Changing a minibinder against a rhodanese-like protein

The binder covers a surface made mostly of loops, where valines, cysteines and a proline lie among lysines, acidic side chains and asparagines. This surface belongs to a rhodanese-like domain-containing protein from Arcticibacter tournemirensis, and the 94-residue minibinder meets it with two helices.

Target sequence: MRKTLSILVIVLIAALNSNAQLQKRYQLKKDPWNKDELIDPATLAALIKNPKASKPIIFNIGVVENIKGARHIGKASDKENLEQFRKALSSIPKSNSIVVYCGCCPFDRCPNIRPAFEMLKTQGFKNGKLLNLPTNIKVDWIDKGYPIE

Starting binder sequence: QKYVKYRIKFEAPKSKFNEDEFEKRLKGFKAFKDGKYYVKYEPDDEKDLVIVYIEITFKEDNPDDTADDVEQLAMYFNSLFGAKAEVYPIEVEQ

Modelled complex:
């Protein structure tokens, strides 16, 4: 009974470790950001609507519609636009809340999201976030009635 | 002044497409701020589809950069309608 229990525990631990290793490897290959570097549309919309809230600086780093009050940089996949984004960031204190968005498609498939995220990291913005648009700006923002220009 | 013109072509189910709403949304795109555009609709009654053409004219400053802007807009239309939007240049009459 003691030997049978010990063997069962060892098998369970080995199975759990193998699954954890696979999940770590998958996450490292898929996305360079973690969950706390994402912001939900409802959360951002509430910040925009609340006159007492400290509002993040919002950058449109894509080609779609402008969220109310967003600074339009243009597609961050373009070297000239990415440099303009760097210049805009250079005048902002590193402690500021920054939100970037693309909006064409699921945010993690947008060609602009990774260059913009890397720029936030290399410029030292610890409070930089990506707007989590799982479908596109129409479904996840405009159709929800959130503030748009 | 020299101009370049691009066409985005896609198909949308008639039941999921409203022309007035679509044209209102197009006016909100920042990429169209410096361009003129025209939209044409061709019904395909056999397939219950509408074929949508968006022709966008830009002042030519950087034609490769302009082409990529149009291609990223096509990604948005693909996301909206589940269709494979096509992008191609068209000749501008002198």
């Amino acid at each position: 009974m003691r030997k049978t229990l010990s063997i069962l525990v060892i098998v369970l631990i080995a199975a759990l470790n193998s699954n954890a290793q696979l999940q770590k490897r998958y996450q490292l290959k898929k996305d360079p950001w973690n969950k706390d570097e994402l912001i939900d549309p409802a959360t951002l919309a509430a910040l925009i609507k609340n006159p007492k809230a400290s509002k993040p600086i919002i950058f449109n780093i894509g080609v779609v519609e402008n969220i109310k009050g967003a600074r339009h940089i243009g597609k961050a996949s373009d070297k000239e636009n990415l440099e303009q984004f760097r210049k805009a960031l250079s005048s902002i204190p590193k402690s500021n809340s920054i939100v970037v968005y693309c909006g064409c498609c699921p945010f993690d498939r947008c060609p602009n999201i990774r260059p913009a995220f890397e720029m936030l990291k290399t410029q030292g913005f610890k409070n930089g976030k990506l707007l989590n648009l799982p479908t596109n700006i129409k479904v996840d923002w405009i159709d929800k009635g959130y503030p748009i220009e | 002044q020299k101009y370049v013109k691009y066409r985005i072509k896609f198909e949308a189910p008639k039941s999921k497409f409203n022309e007035d709403e679509f044209e209102k949304r197009l006016k909100g795109f920042k990429a169209f701020k410096d361009g003129k555009y025209y939209v044409k609709y061709e019904p395909d009654d056999e397939k219950d589809l509408v074929i949508v053409y968006i022709e966008i004219t830009f002042k030519e400053d950087n034609p490769d950069d302009t082409a990529d802007d149009v291609e990223q807009l096509a990604m948005y239309f693909n996301s909206l309608f589940g269709a494979k939007a096509e992008v191609y240049p068209i000749e501008v009459e002198q």

All structures and binding effects here are computed, not measured, with a model scoring each interface. Every design alters the incumbent, the best binder so far.

What follows from p.Gln72His, p.Leu73Ile and p.Tyr76Trp in the binder's second helix? Gln72 hydrogen-bonds to target Ser77 and Asn112, Leu73 touches target Val63, and Tyr76 lies against target Val64 and Cys104 while bonding to Glu65. Predicted affinity decreases, and the starting binder stays. The model cannot place the variant reliably, but the new rings may fit poorly where glutamine and tyrosine combine packing with hydrogen bonding.

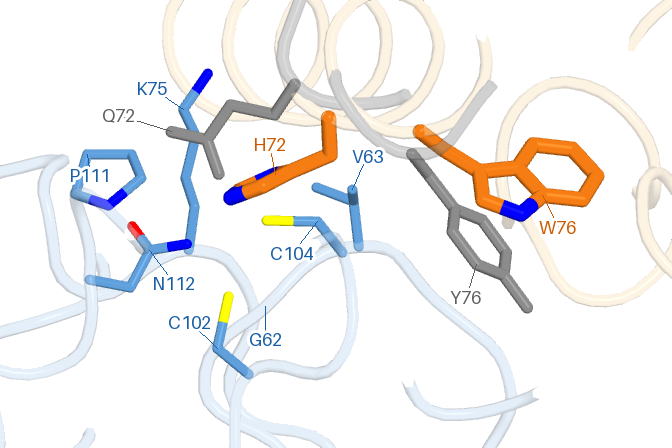
Changes p.Gln72His and p.Tyr76Trp overlaid on the earlier pose near target Val63, Cys104 and Asn112, with old side chains gray, new ones orange and target residues blue. Here and below, any dashes link polar atoms that lie close in one sampled model; the text counts only contacts that most of the models share.

How do p.Gln72Val and p.Met75Phe fare in the same helix? Both original residues rest on target Pro111. This design is inferior by the score and is dropped. Its placement is uncertain, though valine's inability to make glutamine's side-chain hydrogen bonds is a plausible cost.

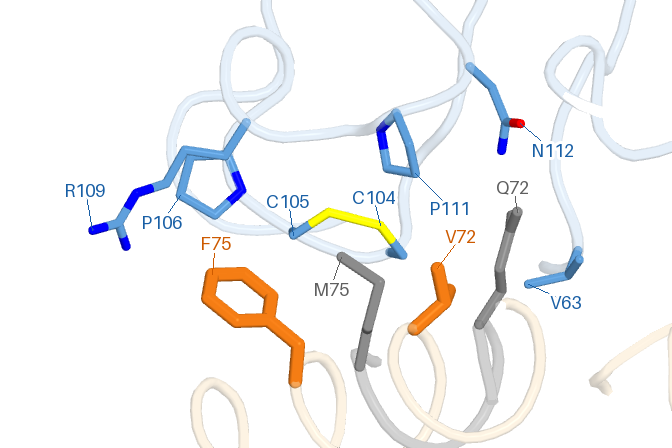
Changes p.Gln72Val and p.Met75Phe near target Cys104, Pro111 and Asn112.

What happens with p.Phe32Gln in the first helix and p.Asp65Ser in the second? Phe32 has no lasting target contact, while Asp65 forms a salt bridge with target Lys75 but sits near target Asp78. Predicted affinity increases greatly, and both changes are carried forward. The binder shifts, with Gln32 touching target Val63 and His72 and bonding to the Val64 backbone. Ser65 hydrogen-bonds to target Lys75 and Asp78. Trading charge repulsion for a hydrogen bond probably helps, although neither change is tested alone.

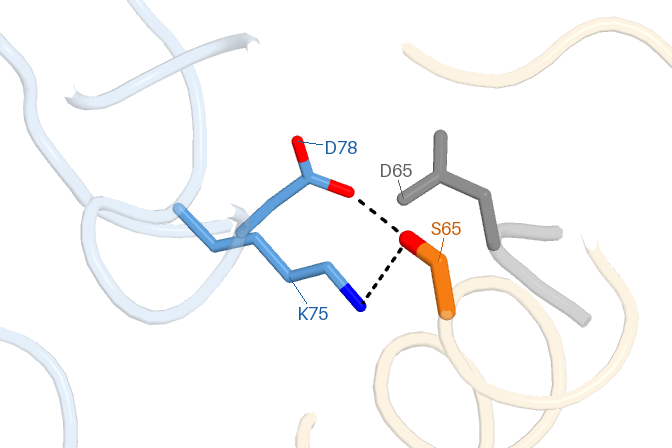
Change p.Asp65Ser beside target Lys75 and Asp78.

What does an acid in each helix do, through p.Arg25Glu and p.Ser79Asp? Arg25 pairs with target Glu65, and Ser79 hydrogen-bonds to target Asn136 and the Thr135 backbone. The modelled interaction gets much weaker, so the incumbent stands. No dependable pose emerges. A carboxylate may be hard to accommodate so near the target's backbone, but the two changes cannot be separated.

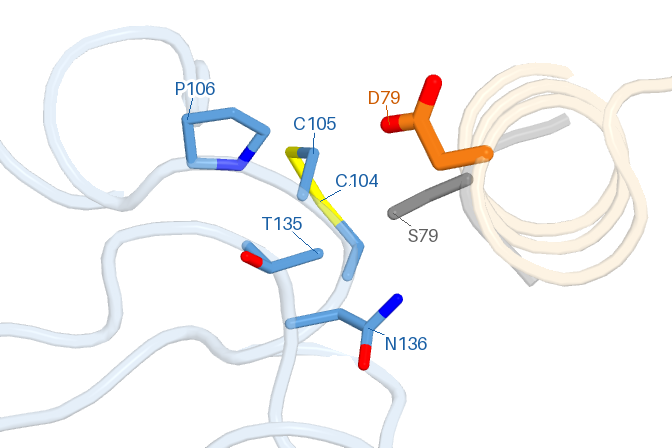
Change p.Ser79Asp overlaid on the earlier pose near target Thr135 and Asn136.

How does the second helix respond to p.Asp68Pro and p.Met75Asp? Asp68 makes a salt bridge to target Lys75 and a hydrogen bond to target Ser77, while Met75 leans on target Pro111. The pair is predicted to diminish binding sharply and is discarded. The new contacts are unclear, but proline tends to disrupt helices, and aspartate would bring charge to a nonpolar contact.

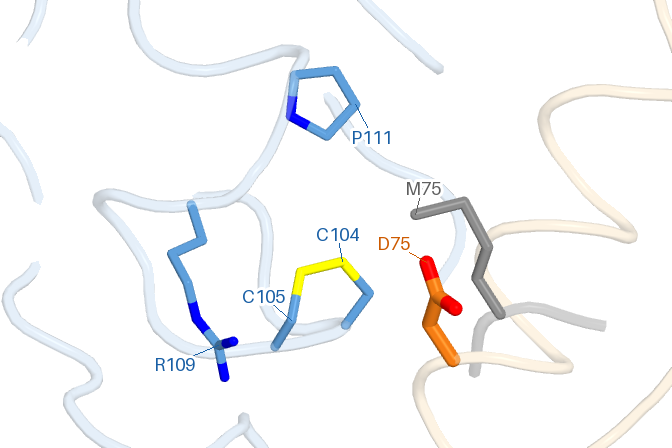
Change p.Met75Asp near target Cys104, Cys105 and Pro111.

What comes of p.Phe29Leu in the first helix, with p.Asp69Thr and p.Asn78Glu in the second? Phe29 touches target Val63, Asp69 pairs with target Lys75, and binder Asn78 has no regular partner. The design is superior by the score and becomes the incumbent. Leu29 settles against target Val64 and Glu65, Thr69 hydrogen-bonds to target Lys75, and binder Glu78 stays unengaged. Leucine may fit this loop more easily than a ring, and the lysine seems to accept a neutral partner.

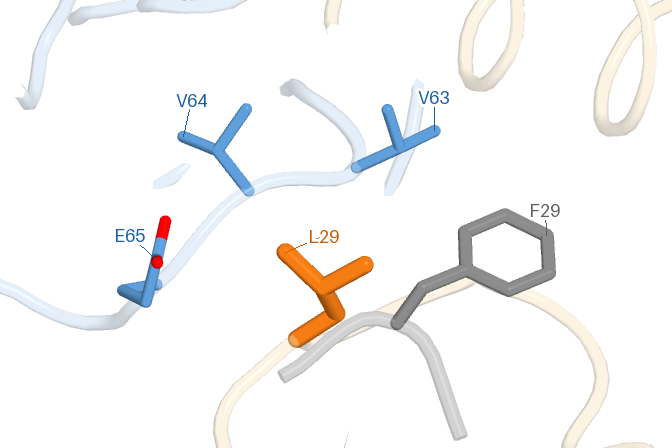
Change p.Phe29Leu beside target Val63, Val64 and Glu65.

What is the effect of the aromatic changes p.Arg25Tyr, p.Leu29Tyr and p.Asp68Trp, spread over both helices? Arg25 and Asp68 form salt bridges with target Glu65 and Lys75 respectively, and Leu29 contacts target Val64 and Glu65. Predicted affinity decreases steeply, and none is kept. The model finds no convincing arrangement, perhaps because the rings crowd the interface and target Lys75 loses an acidic partner.

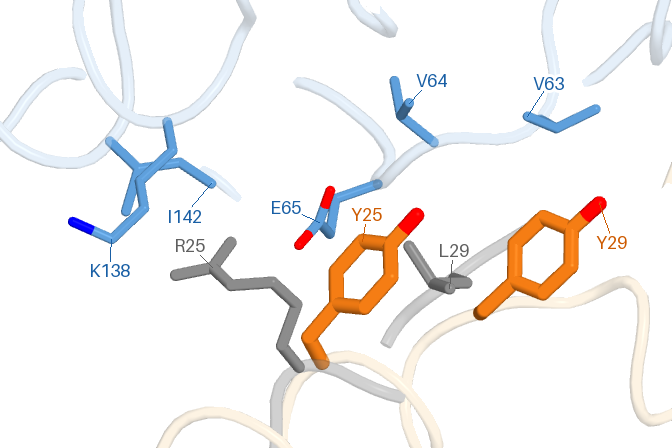
Changes p.Arg25Tyr and p.Leu29Tyr overlaid on the earlier pose near target Val64, Glu65 and Lys138.

Where do p.Tyr76Asp and p.Leu80Met in the second helix lead? Tyr76 spans target Val64, Glu65, Cys104, Asn136 and Ile137, and Leu80 rests on target Lys138. By the score, the design is far inferior to the incumbent. Its pose is unresolved, but aspartate presumably cannot fill the ring's space and could repel target Glu65.

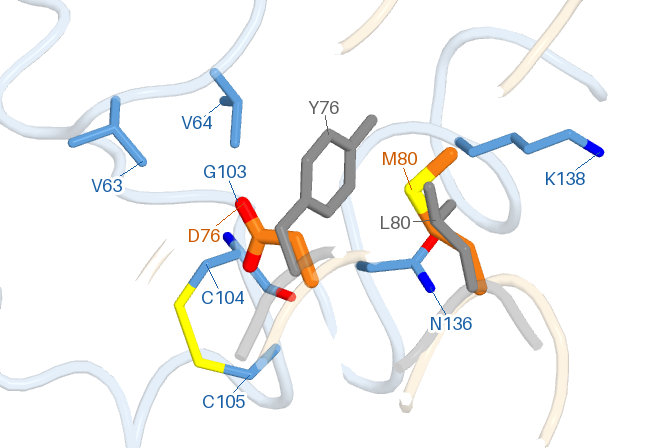
Changes p.Tyr76Asp and p.Leu80Met overlaid on the earlier pose near target Val64, Cys104 and Lys138.

What if p.Arg25Glu in the first helix joins p.Gln72Met and p.Tyr76Leu in the second? Arg25 and Tyr76 both engage target Glu65, and Gln72 bonds to target Ser77 and Asn112. The combination is predicted to diminish binding greatly and is set aside. No contacts can be assigned with confidence, though methionine and leucine lack the hydrogen-bonding groups they replace, which likely matters.

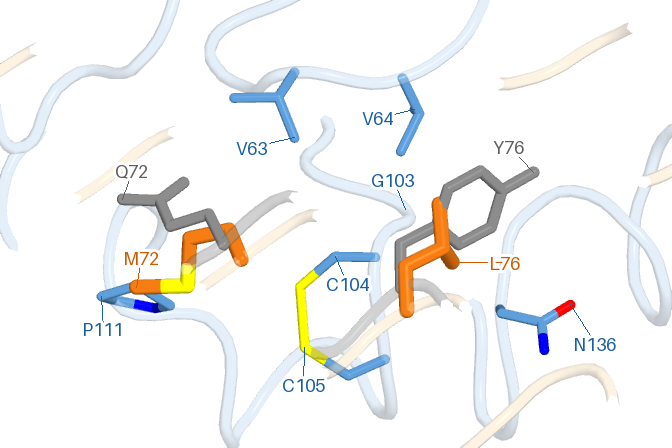
Changes p.Gln72Met and p.Tyr76Leu overlaid on the earlier pose near target Val63, Cys104 and Pro111.

How do p.Arg25His and p.Leu29Glu play out in the first helix? Arg25 reaches target Glu65 and Lys138, while Leu29 covers target Val64 and Glu65. The modelled interaction gets far weaker, leaving the incumbent in place. In a shifted pose, His25 hydrogen-bonds to target Glu65, and Glu29 only grazes target Val63. Losing leucine's packing and putting an acid near target Glu65 is a likely cause.

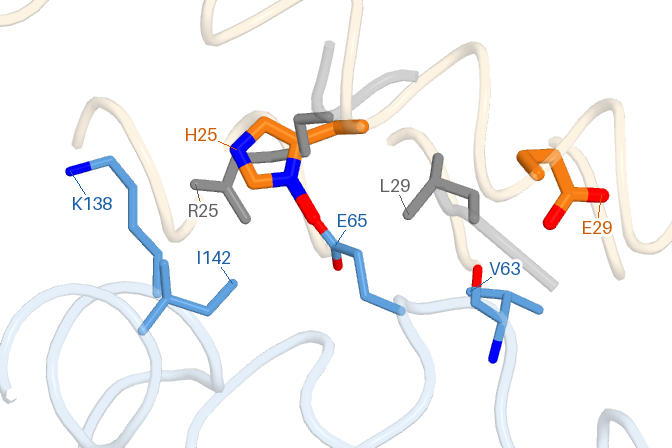
Changes p.Arg25His and p.Leu29Glu near target Val63, Glu65 and Lys138, with the old binder overlaid on the new pose.

What results from p.Arg25Asp in the first helix and p.Leu80Thr in the second? Both old residues touch target Lys138, and Arg25 brings a like charge close to it while pairing with target Glu65. Predicted affinity increases, and both changes enter the incumbent. Asp25 forms a salt bridge with target Lys138, despite lying near Glu65. Thr80 still touches that lysine and adds a hydrogen bond to target Asn136. Either new bond could explain the gain, so the earlier losses with p.Arg25Glu cannot simply be blamed on negative charge there.

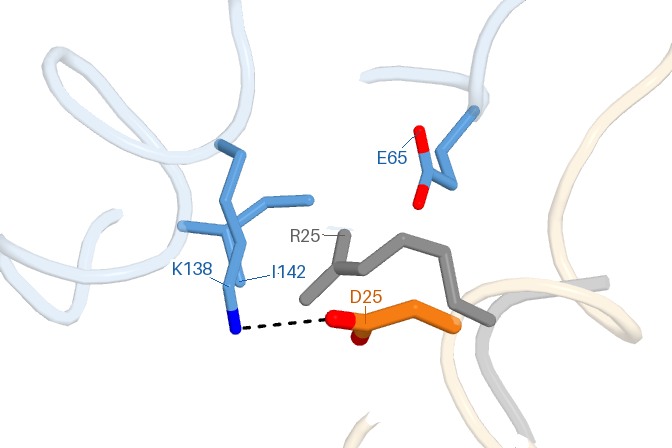
Change p.Arg25Asp near target Glu65 and Lys138.

What about p.Gly28Arg in the first helix, with p.Lys33Asn and p.Asp61Lys in loops? Gly28 just brushes target Val64 and Glu65, and the other two lack steady contacts. These changes are predicted to boost binding, and all are kept. Arg28 lies along target Glu65 and Ile148 and bonds to the Glu149 backbone. Asn33 bonds to the backbone of target Val63, while binder Lys61 finds no lasting partner. The wider coverage of the target's loops may account for the gain.

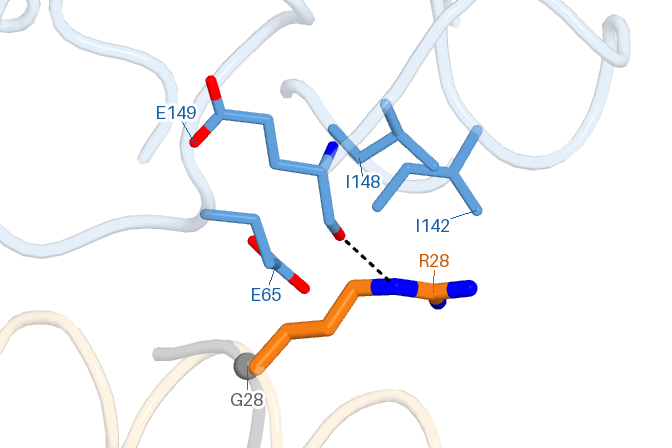
Change p.Gly28Arg near target Glu65, Ile148 and Glu149.

How does the first helix take p.Arg28Asn and p.Gln32Leu? Arg28 reaches target Glu65, Ile148 and Glu149, and Gln32 contacts target Val64, Glu65, Asn66 and His72. Predicted affinity is essentially unchanged, so the incumbent remains. Asn28 touches only target Glu65, and Leu32 has no steady contact. Binder Lys30 now meets target Val64, Asn66 and His72, which may offset the losses.

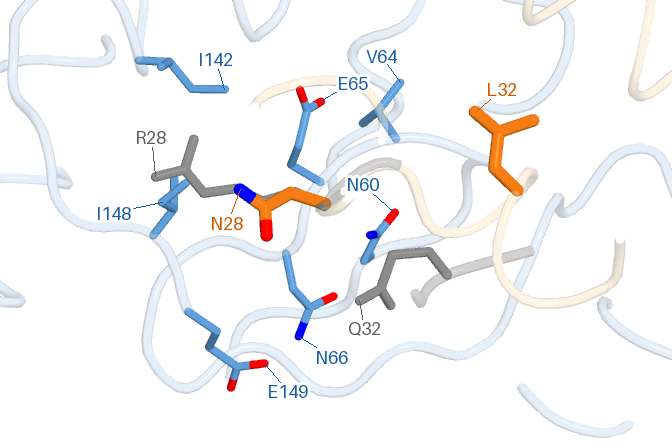
Changes p.Arg28Asn and p.Gln32Leu near target Glu65, Asn66 and Ile148.

What do p.Arg28Leu and p.Leu29Arg in the first helix do alongside p.Leu73Ser in the second? Arg28 extends to target Ile148 and Glu149, Leu29 sits on target Val64 and Glu65, and Leu73 meets target Val63. The modelled interaction gets much weaker, and the design is dropped. Leu28 and Arg29 touch only target Glu65, Ser73 scarcely reaches target Val63, and binder Tyr76 loses contact with target Val64. Poorer nonpolar coverage of the two valines is a reasonable explanation.

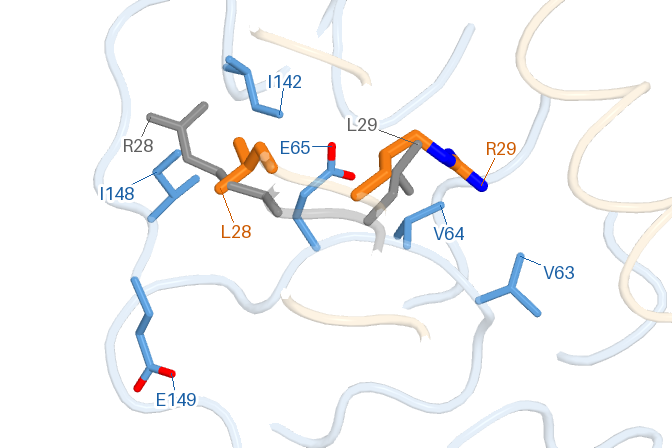
Changes p.Arg28Leu and p.Leu29Arg near target Val64, Glu65 and Ile148.

How do p.Ser65Tyr, p.Thr69Gln and p.Ser79His in the second helix compare with the incumbent? Ser65 hydrogen-bonds to target Lys75 and Asp78, Thr69 to target Lys75, and Ser79 to target Asn136 and the Cys104 backbone. The two designs are about level by the score, and the incumbent is retained. Tyr65 lies against target Lys75 and Asp78 and bonds to Asn81, Gln69 touches target Lys75, and His79 meets target Cys105, Pro106 and Asn136. New packing may make up for the lost hydrogen bonds.

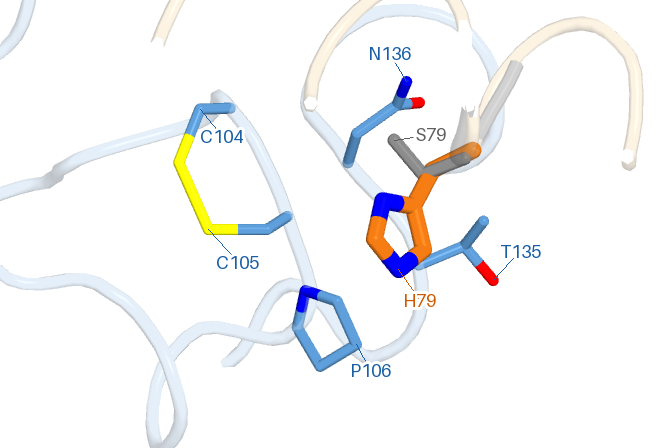
Change p.Ser79His near target Cys105, Pro106 and Asn136.

The best design overall, far superior to the start by the score, carries p.Arg25Asp, p.Gly28Arg, p.Phe29Leu, p.Phe32Gln, p.Lys33Asn, p.Asp61Lys, p.Asp65Ser, p.Asp69Thr, p.Asn78Glu and p.Leu80Thr. Its interface is predicted with confidence.

Final binder sequence: QKYVKYRIKFEAPKSKFNEDEFEKDLKRLKAQNDGKYYVKYEPDDEKDLVIVYIEITFKEKNPDSTADTVEQLAMYFESTFGAKAEVYPIEVEQ

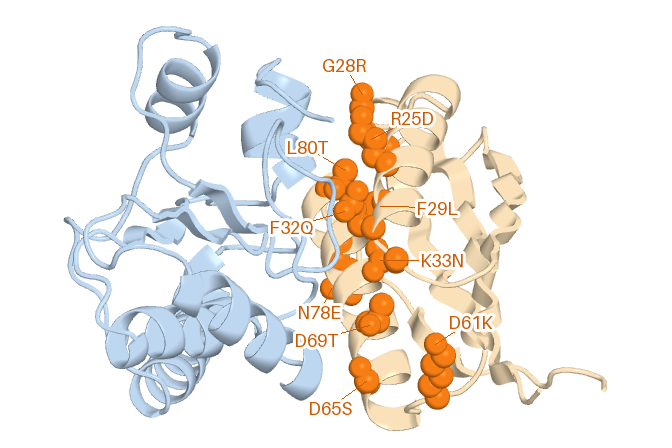
The whole final complex, with the target pale blue, the binder pale orange and side chains that differ from the start as orange spheres.

For this target, the predictions favor a second helix that keeps Gln72 for hydrogen bonds to target Ser77 and Asn112, and Tyr76 for packing between target Val64 and Cys104 while bonding to Glu65. They also favor nonpolar side chains at binder positions 29, 73 and 75, over the target's valines and cysteines. Around this core, the preferred binder offers Asp68 and neutral polar residues at 65 and 69 to target Lys75, and Asp25 and Thr80 to target Lys138 and Asn136. Binder positions 28, 32, 65, 69 and 79 allow some variety.

The predictions argue against charge at binder position 29, acids at 65, 75, 76 or 79, proline in the second helix, and replacing Gln72 or Tyr76. Because every design combines changes, these preferences for single positions remain inferences.